Side-chain substitutions in a nanobody against a Murdochiella methyltransferase

The site on this methylated-DNA--[protein]-cysteine S-methyltransferase from Murdochiella mixes hydrophobic side chains with acidic groups and exposed loop backbone. A binder has to cover the greasy surface while compensating the polar groups for the water they lose. All structures and binding effects here are computed, and none of these nanobodies has been made or assayed.

Target sequence: MKTNQRDSISAYTIIERFYPSPLGLLRMTFDENALLGLSFDEPFPDALPTDNLISSGHSMEEHFSEKCSLSPKSSLYDMVRSQPEPPMFQETKRWLDLYFSGQQPDFIPSFRVTSTPFRHLVYDILLNIPYGQTKTYGDIAHELAKFLHRPTMSAQAVGNAVAHNPILLLIPCHRVVGAKGALTGYAGGLKRKARLLAWERRWKER

Starting nanobody: EVQLVESGGGVVQPGGSLRLSCVASRIDILIPLMAWYRQTPGNQRDWLATINLLGDTKYADSVKGRFTVSRDNAKNTVYLQMNSLRPEDTALYYCRDHFRGYWGQGTLVTVSS

Predicted structure:
Amino acid sequence: MKTNQRDSISAYTIIERFYPSPLGLLRMTFDENALLGLSFDEPFPDALPTDNLISSGHSMEEHFSEKCSLSPKSSLYDMVRSQPEPPMFQETKRWLDLYFSGQQPDFIPSFRVTSTPFRHLVYDILLNIPYGQTKTYGDIAHELAKFLHRPTMSAQAVGNAVAHNPILLLIPCHRVVGAKGALTGYAGGLKRKARLLAWERRWKER
Amino acid sequence: EVQLVESGGGVVQPGGSLRLSCVASRIDILIPLMAWYRQTPGNQRDWLATINLLGDTKYADSVKGRFTVSRDNAKNTVYLQMNSLRPEDTALYYCRDHFRGYWGQGTLVTVSS
Repeated sequence: MKTNQRDSISAYTIIERFYPSPLGLLRMTFDENALLGLSFDEPFPDALPTDNLISSGHSMEEHFSEKCSLSPKSSLYDMVRSQPEPPMFQETKRWLDLYFSGQQPDFIPSFRVTSTPFRHLVYDILLNIPYGQTKTYGDIAHELAKFLHRPTMSAQAVGNAVAHNPILLLIPCHRVVGAKGALTGYAGGLKRKARLLAWERRWKER
Repeated sequence: EVQLVESGGGVVQPGGSLRLSCVASRIDILIPLMAWYRQTPGNQRDWLATINLLGDTKYADSVKGRFTVSRDNAKNTVYLQMNSLRPEDTALYYCRDHFRGYWGQGTLVTVSS
């Protein structure tokens, strides 16, 4: 939410959370009133430690070297556990849970995208591409030209706007393709784009 | 800076109708995606509907069939027609510029016998 002064101090309340998805870890950024970003986080943060070299031998004294590992990281751990999840995290998580269960969610989380008026128009068109369907960059340029009463619009300008989408999935830039369905680019990588499209086609048939 | 002003709230009996308006202060700035929300005391704002510049609409299940959003781009105004009102529709109603995050001040709707 923005107050009369936009509460510039509350800009310090931007919160970052992570959502594990079938396609990798998603990074969420938001404030108390709006989702600001949703993107894939690479590399995956949960690489397993391989300290078996130490524990297998453990002939040295130190299989108990971490006896004081009972020492509490409790203050940090308790703080993390005890913090209530922000409402925007809960709303976005619910949206993602439904999406990855094979549904197009029937609600729209509050979001905010600081960008140009042209890019806002492009993102609005993206929001209306139905689940399991696609549009080309040219299709979108044509729609914009008609709406703005112009003879043509640049498909390359549309492509630039699509590439700068800060809120993946919710603003479904993965549903924009090149001619003949070419997968030309995606902020989350072409492999993920292909999987998202295949996922949506599979569940659209249901 | 764009200011949003809702109007049209009031007191109505169950089964009644109201039409809310949301006017942007800068008529020269079109709002690409406008949303309606409502809020009851102690609760977060609930999304109800959106309408884009092309007139495409989306509705929450709780209001489908009873509420209709429309817009007049020449007046930079968005409307929410609310029919078959119920006591649970009593709330403060807000419009929102969804991309830029601006909220109106709200207009109160009270549905009571």

At the start, the binder's CDR1 and CDR2 lie against helices carrying target H120, D124 and F147, while CDR3 reaches the target loop around F111. Each variant is built on the current lead and compared with it.

1. F99T in CDR3 gives a large predicted loss. Binder F99 nestles among target F111, V113, H120, Y123, D124 and L127, and makes a main-chain hydrogen bond with V113. With threonine, no reliable complex emerges, probably because a small polar side chain cannot fill the space the ring leaves.

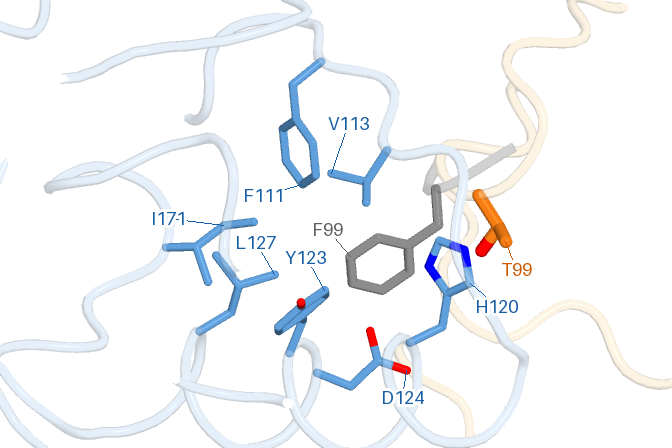
F99T, with the old side chain gray, the new one orange, and target residues including F111, H120 and Y123 blue. The close-ups each come from a single predicted structure, whose polar contacts are dashed; the text counts only contacts that most of the models share.

2. R96W, F99V and G101N together are strongly disfavored by the calculation. In the lead, binder R96 hydrogen-bonds to the backbone of target F111, and G101 grazes target R6 and R112. The variant gives up both the arginine and the F99 ring and cannot be placed with confidence. No single substitution can be blamed.

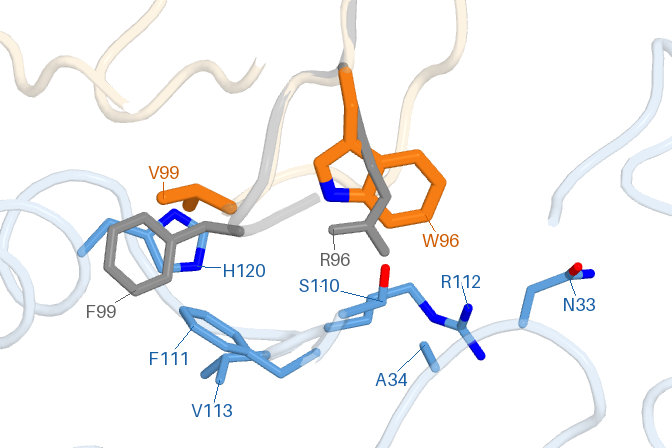
F99V and R96W laid onto the earlier design's pose, near target S110, F111, V113 and H120.

3. I29F in CDR1 is predicted to bind better. The isoleucine has no steady partner, whereas phenylalanine reaches target P117, and binder P32 picks up target L121. Aromatic rings sit well against proline, which may explain the gain. This becomes the current lead.

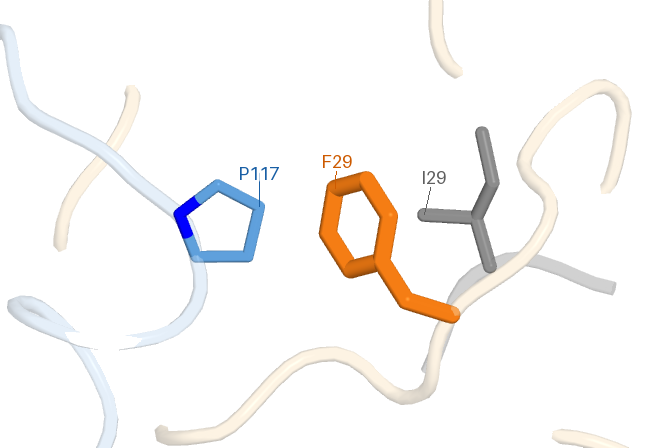
I29F beside target P117.

4. P32T, K58V and Y102T are expected to reduce affinity sharply. In the lead, binder P32 rests on target H120 and L121, K58 hydrogen-bonds to the backbone of target L127, and Y102 only brushes target Q5. The variant has no dependable pose. Valine cannot replace lysine as a donor, and losing proline may loosen CDR1, but these effects are not separated.

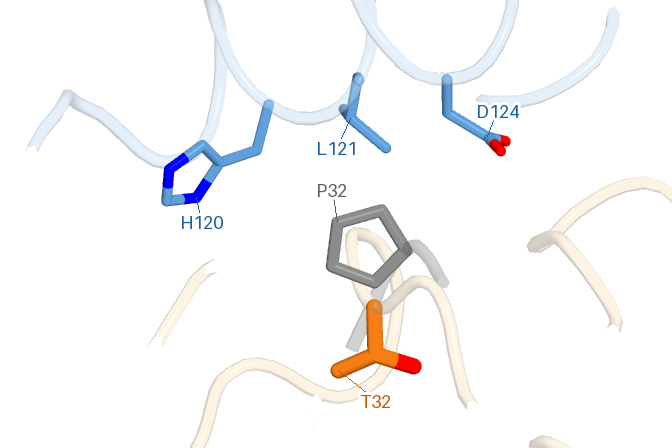
P32T laid onto the earlier design's pose, with target H120, L121 and D124.

5. With L53V and F99L, the nanobody is predicted to bind far worse. Binder V53 still touches target L121 and F147. Binder L99 keeps target F111, H120 and the main-chain bond, but no longer packs against V113, Y123, D124 or L127. The missing ring is the likelier cause, although both positions change.

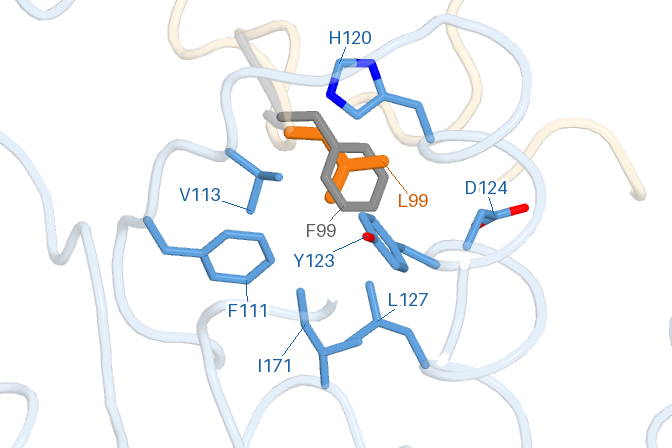
F99L among target F111, V113, H120, Y123, D124 and L127.

6. L33N leaves predicted binding about the same. The leucine only skims target F111, D124 and L127, while asparagine hydrogen-bonds to D124. Binder P32 and the L53 backbone also engage that aspartate, and L54 reaches target I125. However, binder F29, Y37 and T50 let go of target P117, S110 and I108, respectively. The trade appears even, and the lead stays.

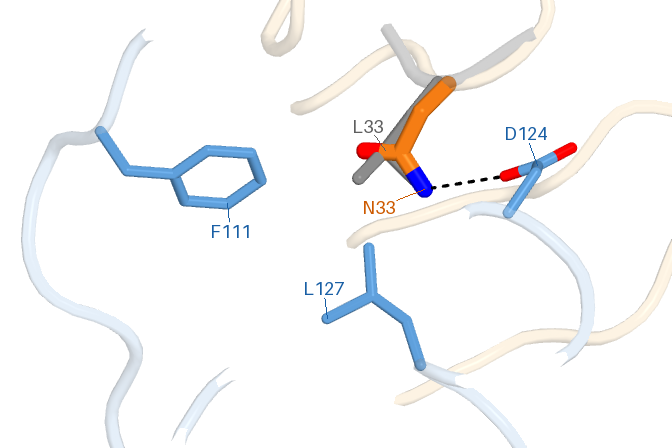
L33N with target F111, D124 and L127.

7. Combining P32R, T50R and G101P brings a large predicted loss. The lead holds binder P32 against target H120 and L121, T50 against target I108, and G101 close to target D7 and R112. No convincing complex remains. The long arginines may crowd the interface, or proline may distort CDR3.

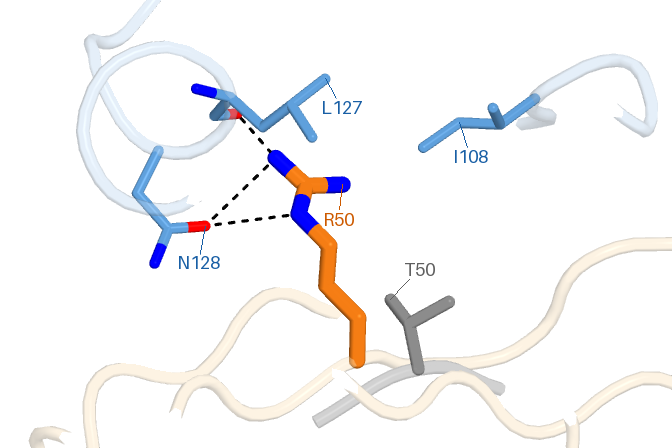
T50R near target I108, L127 and N128.

8. G101H alone makes the nanobody much less likely to bind, by the model. The glycine scarcely meets target D7 and R112, so its contacts do not explain why the variant lacks a reliable pose. Perhaps there is no room for the side chain, or CDR3 needs a backbone conformation that glycine adopts easily.

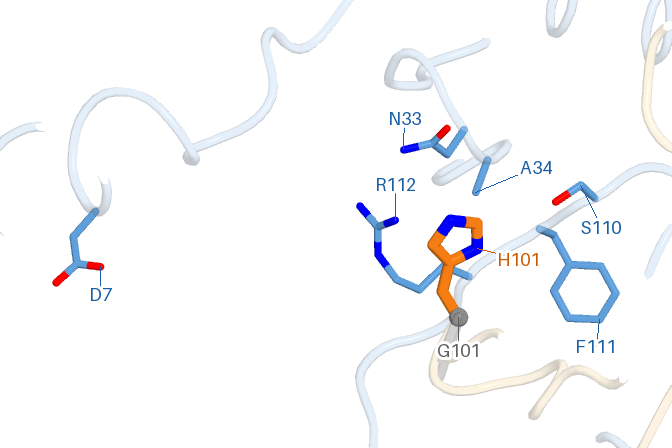
G101H with target D7, N33, A34 and R112.

9. L53I with R100Y is roughly neutral in the calculation. Binder I53 keeps target L121 and F147 and adds packing and a backbone hydrogen bond to D124. Tyrosine lies against target H120, as arginine does. Among other shifts, binder D56 gains a hydrogen bond to target N128, while Y37 and H98 lose theirs to target S110 and P109. The changes seem to cancel, and neither substitution is kept.

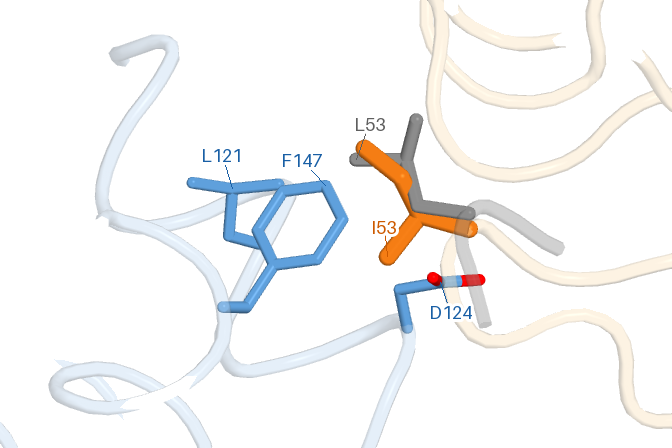
L53I with target L121, D124 and F147.

10. L33N with L53V is expected to enhance affinity. Binder N33 replaces a glancing contact with a hydrogen bond to target D124. Binder V53 retains target L121 and F147, packs against D124 and bonds to it through its backbone, while L30 reaches target F147. Since L33N alone is neutral, valine tips the balance here, perhaps by letting the loops settle better. Both substitutions join F29 in the current lead.

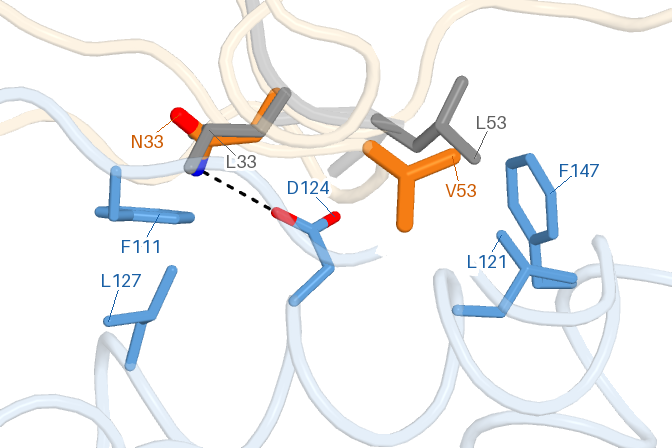
L53V and L33N with target F111, L121, D124, L127 and F147.

11. The calculation strongly disfavors N33A with G101D. Alanine cannot make the asparagine's hydrogen bond to target D124, and aspartate adds bulk and charge where glycine just grazes target R6 and R112. The binding pose becomes uncertain. Variant 8 suggests that losing glycine could be enough, though alanine may contribute.

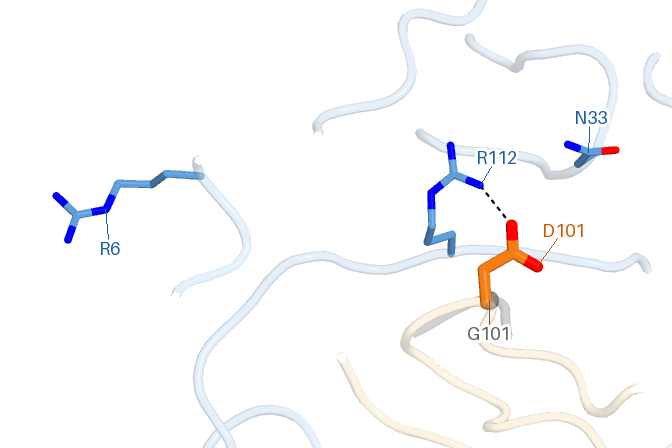
G101D near target R6, N33 and R112.

12. N33R is predicted to bind worse. Arginine turns the hydrogen bond with target D124 into a salt bridge and also reaches L127 and N128. Yet binder L30, P32 and V53 lose their packing against target F147, D124 and L121, respectively. The charge is complementary, but the longer side chain seems to push its neighbors off the surface.

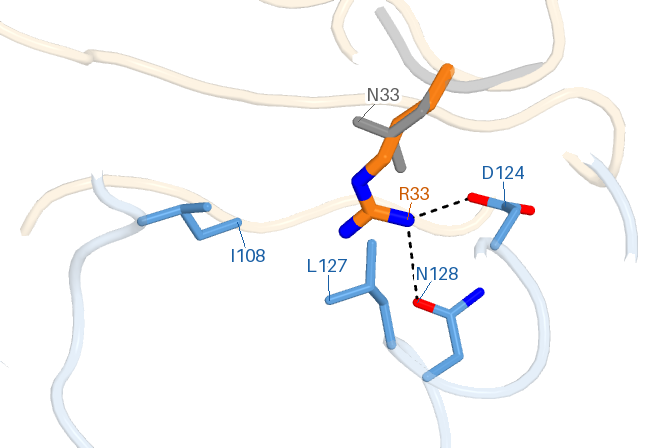
N33R with target I108, D124, L127 and N128.

13. L54F in CDR2 gives a predicted loss. The ring touches the same target residues as leucine, I125 and F147. Binder D56 gains a hydrogen bond to target N128, but P32 leaves target L121 and D124, and Y37 loses its bond to target S110. The extra bulk probably shifts how the nanobody sits.

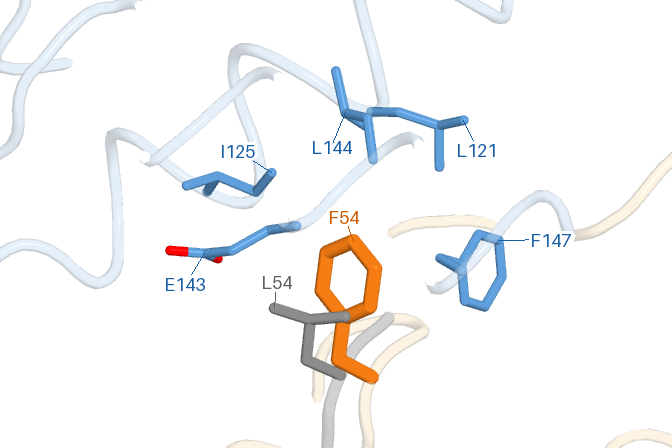
L54F with target L121, I125, E143 and F147.

14. F29I, V53I and H98Q together are favored by the calculation. Binder position 29 gives up target P117, I53 keeps the valine's partners, and Q98 lies against target F111 as histidine does. Elsewhere, binder R96 gains target S110, while P32 and Y102 lose target H120 and R6. These contacts do not clearly explain the gain, and no substitution can be credited alone. All three enter the current lead.

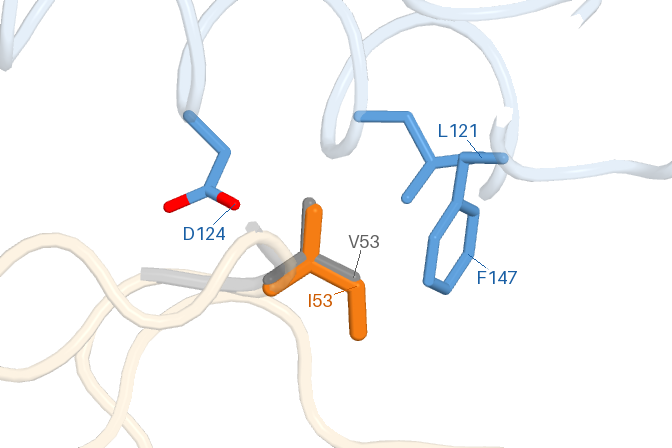
V53I with target L121, D124 and F147.

15. I53F, D56N and F99L are expected to reduce affinity. Binder F53 adds target I125 but loses the backbone bond to D124, and N56 largely withdraws from target N128. Binder L99 gives up packing against target V113, Y123 and L127. Any of these could contribute, and new contacts from binder I29, P32 and N52 apparently do not compensate.

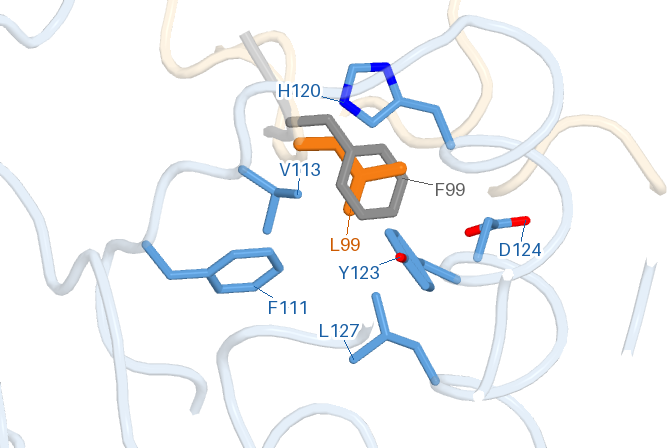
F99L with target F111, V113, H120, Y123, D124 and L127.

The best design of the series is variant 14, which has a confidently modelled interface and is predicted to bind far better than the start. It carries L33N, L53I and H98Q, with position 29 back at isoleucine.

Final nanobody: EVQLVESGGGVVQPGGSLRLSCVASRIDILIPNMAWYRQTPGNQRDWLATINILGDTKYADSVKGRFTVSRDNAKNTVYLQMNSLRPEDTALYYCRDQFRGYWGQGTLVTVSS

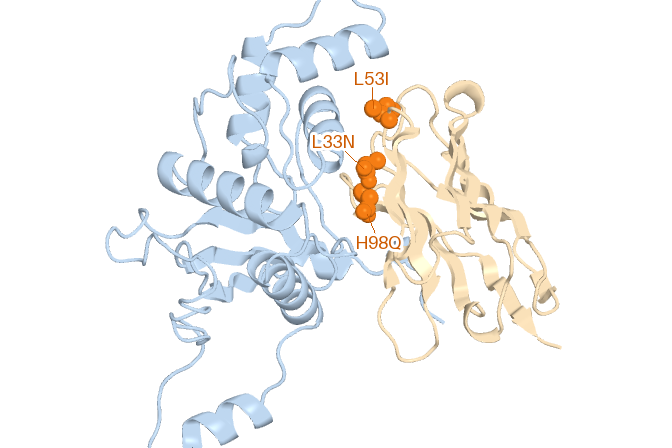
The final complex, with the target pale blue, the binder pale orange, and side chains that differ from the start as orange spheres.

Against this target, the predictions favor phenylalanine at binder position 99, wedged between the target's F111 loop and H120 helix, with glycine kept at 101. Every variant that replaces either fares worse, although only threonine at 99 and histidine at 101 are tried alone. Around target D124, they favor a compact hydrogen-bonding asparagine at binder 33, paired with valine or isoleucine at 53 to cover target L121 and F147. Leucine suits binder 54, against target I125 and F147.

The best model also retains binder P32 on the helix, W47 against target F107 and I108, and K58 and R96 as donors to the target backbone, though their separate contributions are untested. The calculations argue against extra bulk such as arginine at 33 or phenylalanine at 54, where even an attractive local contact comes with lost packing nearby.